# Minibinder design against a very short patch repair endonuclease

The target is the DNA mismatch endonuclease of very short patch repair from Erythrobacter sp. EC-HK427.

Target sequence: MSGIRDRDTAPEMLIRSGLHRMGFRYRLHDKKLPGRPDLVFPSRRAAIEVRGCFWHGHDCNLFRWPGTRPEFWRRKISTNIARDARNRNALLNAGWRLAEVWECQLKGRERQALEPVLQQLREFLEGDARHLVLGKDRTVDSHI

Starting binder sequence: MDEEDREVIKEEAIEILERVKDDEAKEILKEKFEKLLSAEGDDEEAFEIFEEMYQIFMEEAEQ

Modelled complex:
Amino acid sequence: MSGIRDRDTAPEMLIRSGLHRMGFRYRLHDKKLPGRPDLVFPSRRAAIEVRGCFWHGHDCNLFRWPGTRPEFWRRKISTNIARDARNRNALLNAGWRLAEVWECQLKGRERQALEPVLQQLREFLEGDARHLVLGKDRTVDSHI
Amino acid sequence: MDEEDREVIKEEAIEILERVKDDEAKEILKEKFEKLLSAEGDDEEAFEIFEEMYQIFMEEAEQ
Repeated sequence: MSGIRDRDTAPEMLIRSGLHRMGFRYRLHDKKLPGRPDLVFPSRRAAIEVRGCFWHGHDCNLFRWPGTRPEFWRRKISTNIARDARNRNALLNAGWRLAEVWECQLKGRERQALEPVLQQLREFLEGDARHLVLGKDRTVDSHI
Repeated sequence: MDEEDREVIKEEAIEILERVKDDEAKEILKEKFEKLLSAEGDDEEAFEIFEEMYQIFMEEAEQ
């Protein structure tokens, strides 16, 4: 990738590559599942979603409310947050296991090392946990 | 994305360009802004370009 001036490889790609090297195989963006999760592991009935911190209003250093048009941004971000919750609940209620990885885990000043993140995802995939969140968890109502 | 969404995104991008101080970051943002303006009619591309601009601005502000 010579000549590209992006700061980091996209977090989704880091996770895809890492899990593939560990021997995991997956489907991408399965249209039949709520929210079309980024990675789907049918034999394990598990999915991994890598969430962008800006458009999903994550409480971290990669998100601050834009300065213009605050009513618009509040409505836009809140709609995305509500959709995330609906899709997550639909997946879990359908018997799928879900890991959610916030981009700030692998991008920005407070990023974690890749290997520990991959290890946690490996443990999730190989275990039976229903839900894993890497990054500050958002499970409460209406705080935006 | 509807027309209001595009206008708000452009308005915020202009604000970012006016506020960023680092010369190198500003040049990168100007290039991305040109691409944002050229993405008219492709909502997914416009969202992606805007997010890239916003992240550059946030990283500059967080140092």

All structures and outcomes here come from computed predictions rather than measurements.

## Helices 1 and 3 around the target's Trp55

Round 1 tries D5L in binder helix 1, where Asp5 rests against target Phe72 and forms a salt bridge with Lys76. With D5L in place, predicted binding rises, and the variant becomes the current lead. Leu5 gives up the bridge but touches target Trp55 as well as Phe72, and binder Ile9 reaches target Trp73. Covering more aromatic surface probably outweighs the lost polar contacts.

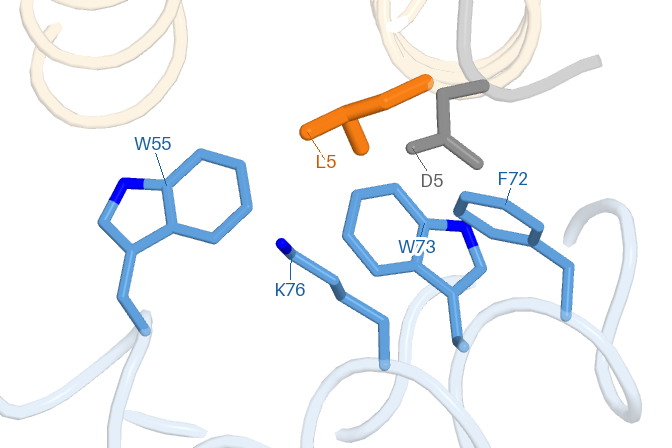
D5L, with the old side chain gray, the new one orange, and target Trp55, Phe72, Trp73 and Lys76 blue. In every panel, a dashed line is a polar contact in that particular model; a bond that most other predictions lack is treated as absent in the text.

Round 2 combines L5T+E48S+E51W. Binder Leu5 touches target Trp55 and Phe72, binder Glu48 has no stable partner, and binder Glu51 lies on target Phe54, near the like-charged Glu103. The computed read is probably a large loss in affinity. The variant cannot be placed reliably on the target, so contacts cannot explain the loss.

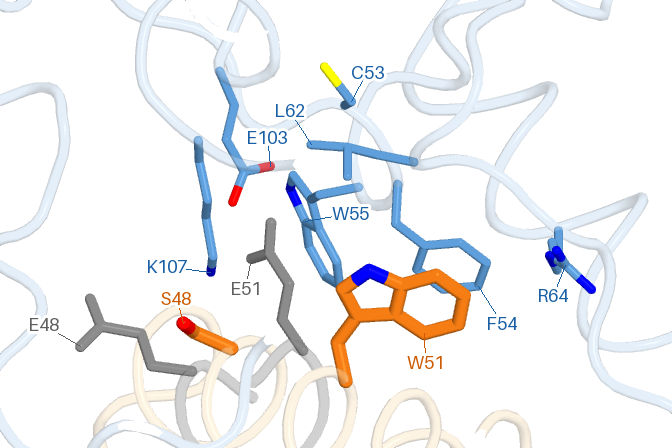
E51W and E48S near target Phe54, Trp55, Glu103 and Lys107.

## The binder's C-terminal end and the target's loops

Round 3 tests E62T. Glu62, in the binder's tail, lies against target Arg109 and pairs with its charge. The variant's predicted affinity is about maintained, and the current lead stays. Thr62 hydrogen-bonds to the same arginine, which may compensate for the salt bridge.

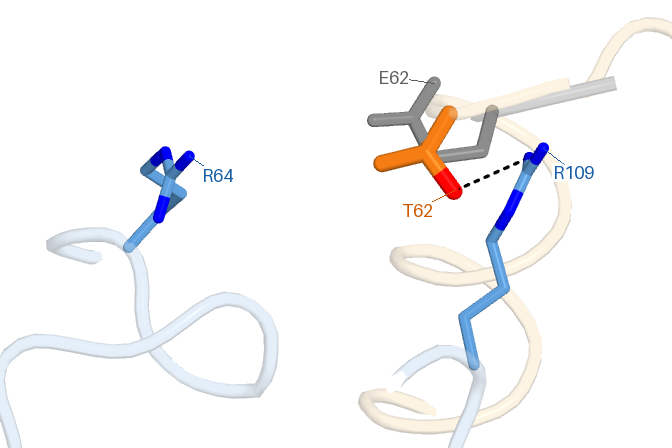
E62T with target Arg64 and Arg109.

Round 4 makes Q55Y in helix 3, where binder Gln55 touches target Leu62 and hydrogen-bonds to Lys107. The predicted consequence for complex formation is a gain, and Q55Y is carried forward. Tyr55 still touches both residues, adds target Phe54, and hydrogen-bonds to the backbone of Cys53 and Phe54. Tyrosine likely suits this site by pairing a broad ring with a polar tip.

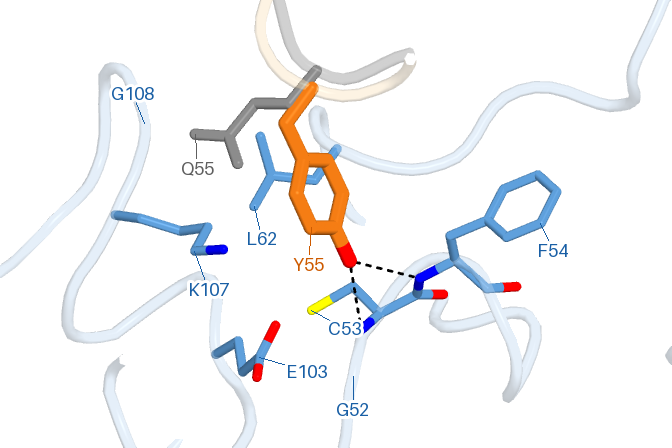
Q55Y among target Cys53, Phe54, Leu62 and Lys107.

Round 5 applies V8A+Y54M+E59D. Binder Val8 contacts target Arg69, Phe72 and Trp73. Binder Tyr54 touches target Phe54 and bonds to the Arg64 backbone, while binder Glu59 grazes target Gly108. With these in place, modelled binding rises, and all three join the current lead. Ala8 keeps both aromatic contacts, Met54 lies against target Phe54 and Pro66, and Asp59 forms a salt bridge with target Arg109. Binder Ile9 also reaches target Trp55, suggesting a closer fit, though no substitution can be credited alone.

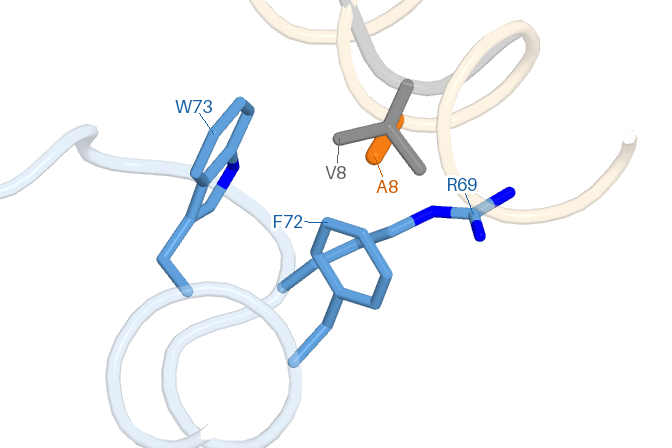
V8A facing target Arg69, Phe72 and Trp73.

Round 6 tries E12L+M58V+E62D. Binder Glu12 touches target Pro66 and hydrogen-bonds to Thr68 and the Gly67 and Thr68 backbone. Binder Met58 spans target Leu62, Phe63 and Arg64, and binder Glu62 pairs with target Arg64 and Arg109. The prediction reads as a probable loss in affinity, so the set is dropped. Leu12 touches target Pro66 and Trp73 without the hydrogen bonds, Val58 misses target Phe63, and Asp62 holds neither arginine. Lost polarity and shorter reach may both contribute.

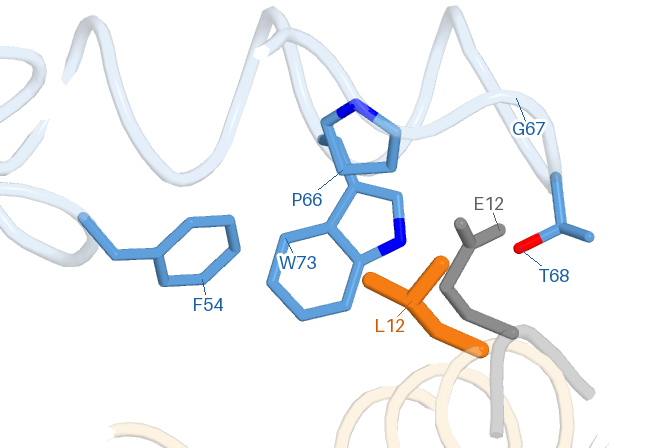
E12L beside target Pro66, Gly67, Thr68 and Trp73.

## The target's aromatic patch

Round 7 introduces F47L+F50E. Binder Phe47 contacts target Trp55, including through a backbone hydrogen bond, and binder Phe50 nestles among target Phe54, Trp55 and Trp73. The variant's predicted affinity decreases sharply, and it is set aside. Leu47 still meets target Trp55, but Glu50 only brushes target Phe54. A charge among nonpolar rings is a plausible cause, although it is not tested separately.

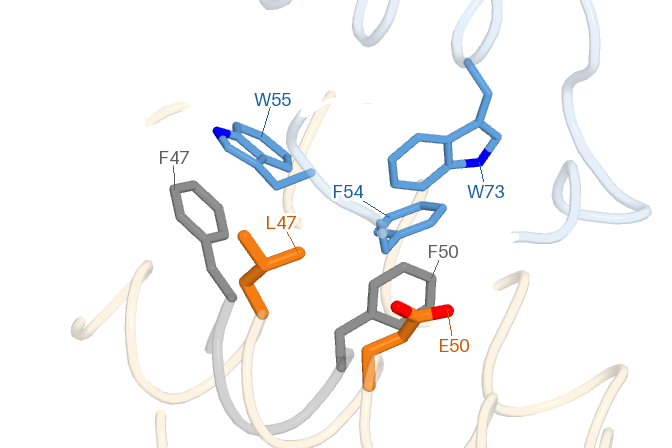
F50E and F47L against target Phe54, Trp55 and Trp73.

Round 8 changes helix 1 with L5Y+E7V+A8G. Binder Leu5 touches target Trp55, Phe72, Trp73 and Lys76, binder Glu7 skims target Arg69, and binder Ala8 sits on target Phe72 and Trp73. The expected consequence for complex formation is a large loss, and the current lead stands. Tyr5 misses both tryptophans, Val7 rests on the arginine, and Gly8 makes only glancing contacts. Aromatic packing appears weakened, and glycine may also loosen the helix.

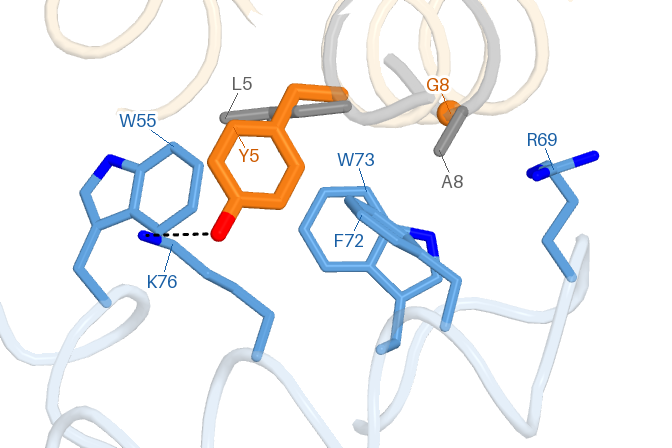
L5Y and A8G with target Trp55, Arg69, Phe72, Trp73 and Lys76.

Round 9 tests A8R alone, replacing the methyl group that meets target Phe72 and Trp73. With A8R in place, predicted binding falls steeply, so Ala8 stays. No dependable bound arrangement emerges. There is probably too little room against the rings for a long, charged side chain.

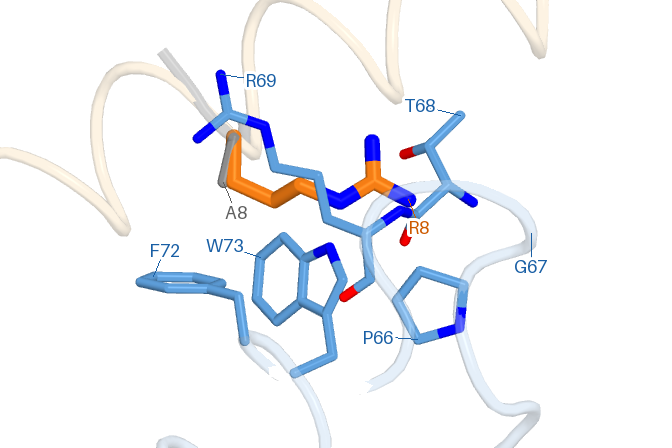
A8R laid onto the earlier design's pose, near target Arg69, Phe72 and Trp73.

Round 10 combines E7I+E12Q+F50R. Binder Glu7 grazes target Arg69, binder Glu12 bonds to target Gly67 and Thr68, and binder Phe50 meets target Phe54, Trp55 and Trp73. The computed read is probably a major loss in affinity, and nothing is kept. Ile7 remains peripheral, Gln12 loses the hydrogen bonds, and Arg50 loses both tryptophans. Either of the latter changes could account for the drop.

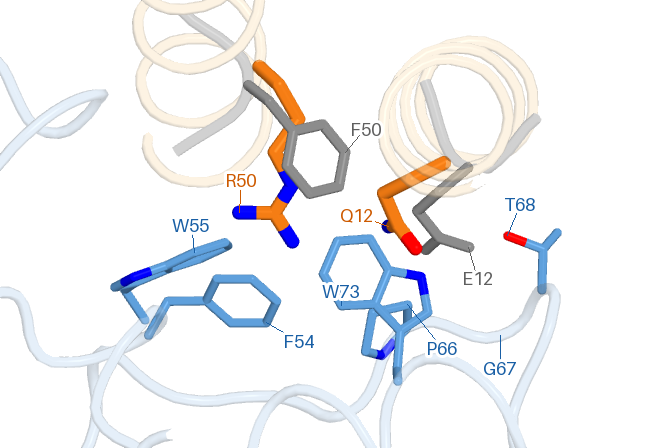
E12Q and F50R with target Phe54, Trp55, Gly67, Thr68 and Trp73.

## Charged side chains across the interface

Round 11 tries D59G, where binder Asp59 pairs with target Arg109. The variant's modelled affinity is roughly maintained, and the current lead keeps Asp59. Gly59 has no lasting contact, suggesting that this salt bridge adds little.

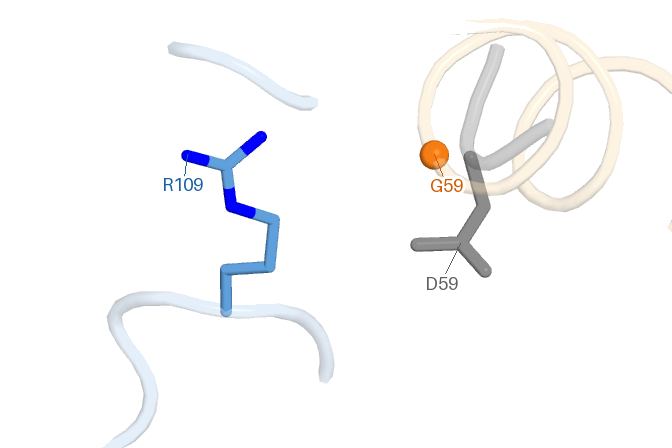
D59G beside target Arg109.

Round 12 makes L5E+E51Q. Binder Leu5 contacts target Trp55, Phe72, Trp73 and Lys76, while binder Glu51 touches target Trp55 close to Glu103. The predicted consequence for complex formation is a gain, and both enter the current lead. Glu5 keeps target Phe72 and forms a salt bridge with Lys76. Gln51 fits against target Gly52, Phe54 and Trp55, hydrogen-bonding to the backbone of the latter two. Trading charge repulsion for hydrogen bonds is a likely benefit, but its share cannot be separated from that of L5E.

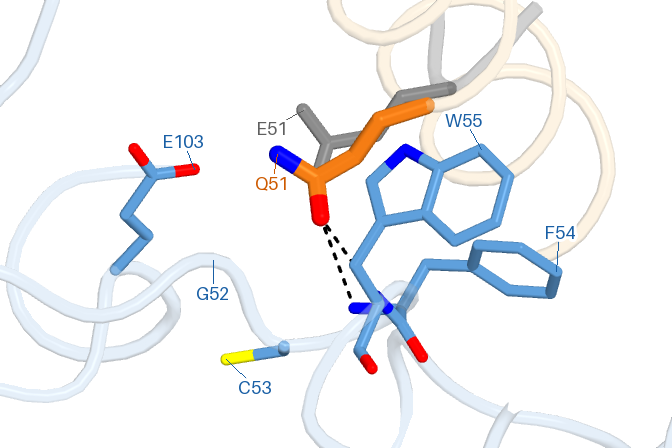
E51Q among target Gly52, Phe54, Trp55 and Glu103.

Round 13 tests R19N+A61Q. Binder Arg19 sits near the like-charged target Arg64, and binder Ala61 has no regular partner. With both in place, predicted binding stays about level, and neither is adopted. Neither new residue holds a contact, and the repulsion between the arginines seems minor.

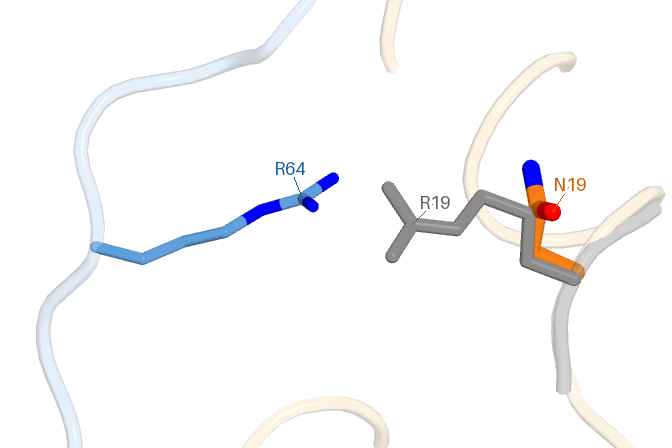
R19N near target Arg64.

Round 14 isolates A61Q, at a helix 3 position with no sustained target contact. The prediction reads as probably no real difference, and Ala61 stays. Gln61 also finds no partner, which likely explains the result.

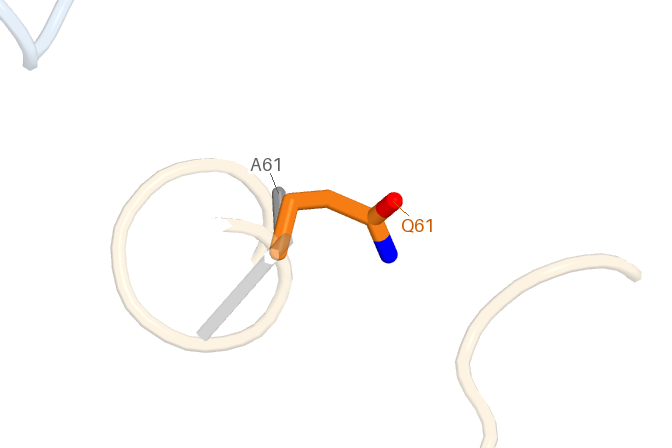
A61Q, with no target residue close enough to draw.

## Along helices 1 and 3

Round 15 applies E4F+Q51I+I56L. Binder Glu4 touches target Phe72 and pairs with Arg75, binder Gln51 bonds to the backbone of target Phe54 and Trp55, and binder Ile56 meets target Ile4. The variant's predicted affinity decreases greatly, and it is discarded. Phe4 retains only target Phe72, Ile51 retains only packing against target Phe54, and Leu56 disengages. The lost polar bonds probably matter, since nonpolar side chains cannot replace them.

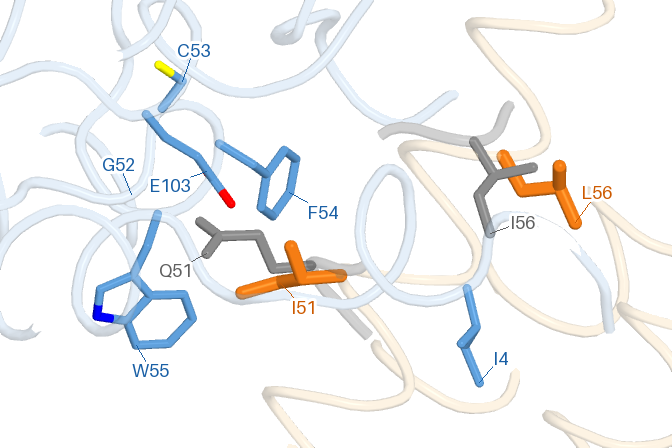
Q51I and I56L with target Ile4, Gly52, Phe54 and Trp55.

Round 16 tries A8Y+E12Y+Y55I. Binder Ala8 faces target Phe72 and Trp73, and binder Glu12 holds target Gly67 and Thr68. Binder Tyr55 now bonds to target Glu103 and the Cys53 backbone while touching Ile4, Leu62 and Lys107. The expected consequence for complex formation is a large loss, leaving the current lead unchanged. With no reliable placement to inspect, crowding and lost hydrogen bonds remain guesses.

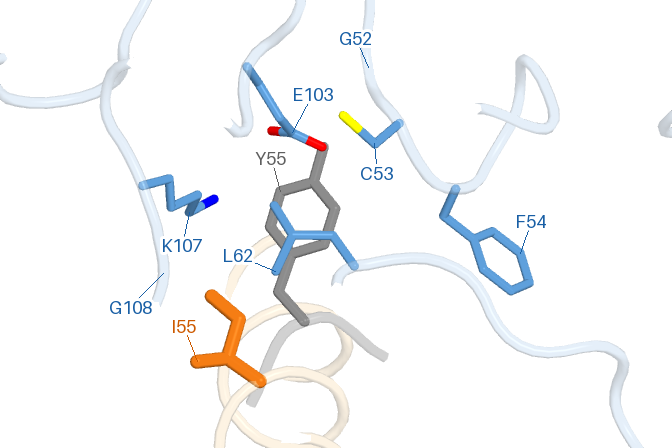
Y55I among target Cys53, Leu62, Glu103 and Lys107.

Round 17 makes E45L in helix 3, where binder Glu45 has no consistent target contact. With E45L in place, computed binding stays about level, and it is not retained. Leu45 is equally unengaged, so its nonpolar surface apparently has nothing to cover.

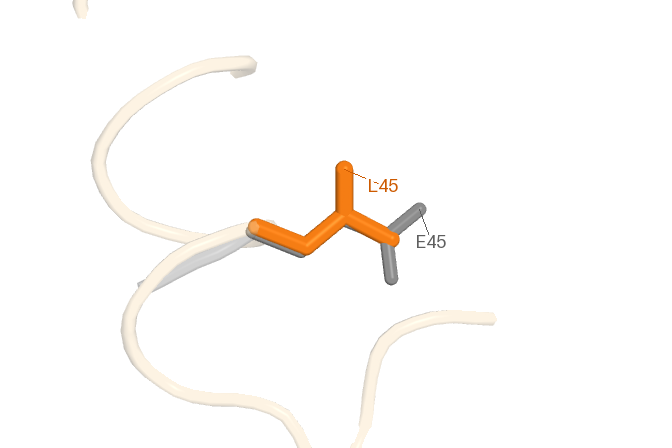
E45L, with no target residue within drawing range.

Round 18 combines E11D+E52S+M54L. Binder Glu11 lies along target Arg69 in a salt bridge, binder Glu52 pairs with target Lys107, and binder Met54 touches target Phe54. The modelled read is probably a loss in affinity, and the set is dropped. Asp11 keeps its bridge without the packing, Ser52 instead hydrogen-bonds to target Asp6, and Leu54 keeps its partner. Target Trp55 also loses its contact with binder Ile9 and its hydrogen bond to binder Phe47, so several small costs may add up.

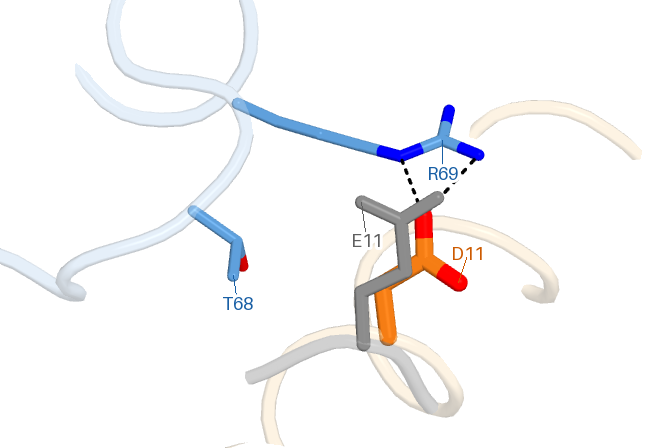
E11D beside target Thr68 and Arg69.

## The whole interface

The best design overall comes from round 12. It differs from the start by D5E+V8A+E51Q+Y54M+Q55Y+E59D and is predicted to bind far better, with a confidently modelled interface.

Final binder sequence: MDEEEREAIKEEAIEILERVKDDEAKEILKEKFEKLLSAEGDDEEAFEIFQEMMYIFMDEAEQ

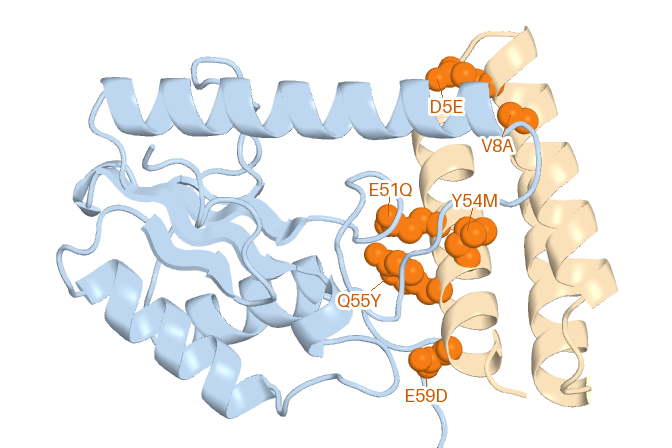
The final complex, with the target pale blue, the binder pale orange, and side chains that differ from the start as orange spheres.

The predictions favor a nonpolar center over target Phe54, Trp55, Phe72 and Trp73, supplied by binder Ile9, Phe47, Phe50, Met54 and a small Ala8. Around it, they favor side chains that hydrogen-bond to the target's loop backbone: binder Glu12, Gln51 and Tyr55, though only Tyr55 is supported by a single substitution. Binder Met58 offers a long nonpolar reach toward target Phe63, and helix 1 glutamates complement target Arg69, Arg75 and Lys76. At binder position 5, leucine beats aspartate, and glutamate works alongside Gln51.

Binder positions 19, 45, 59, 61 and 62 each tolerate a change. The predictions argue against arginine at position 8 and, on evidence from combined substitutions, against glycine or tyrosine there, charge at 50, and removing the hydrogen bonds at 12, 51 or 55.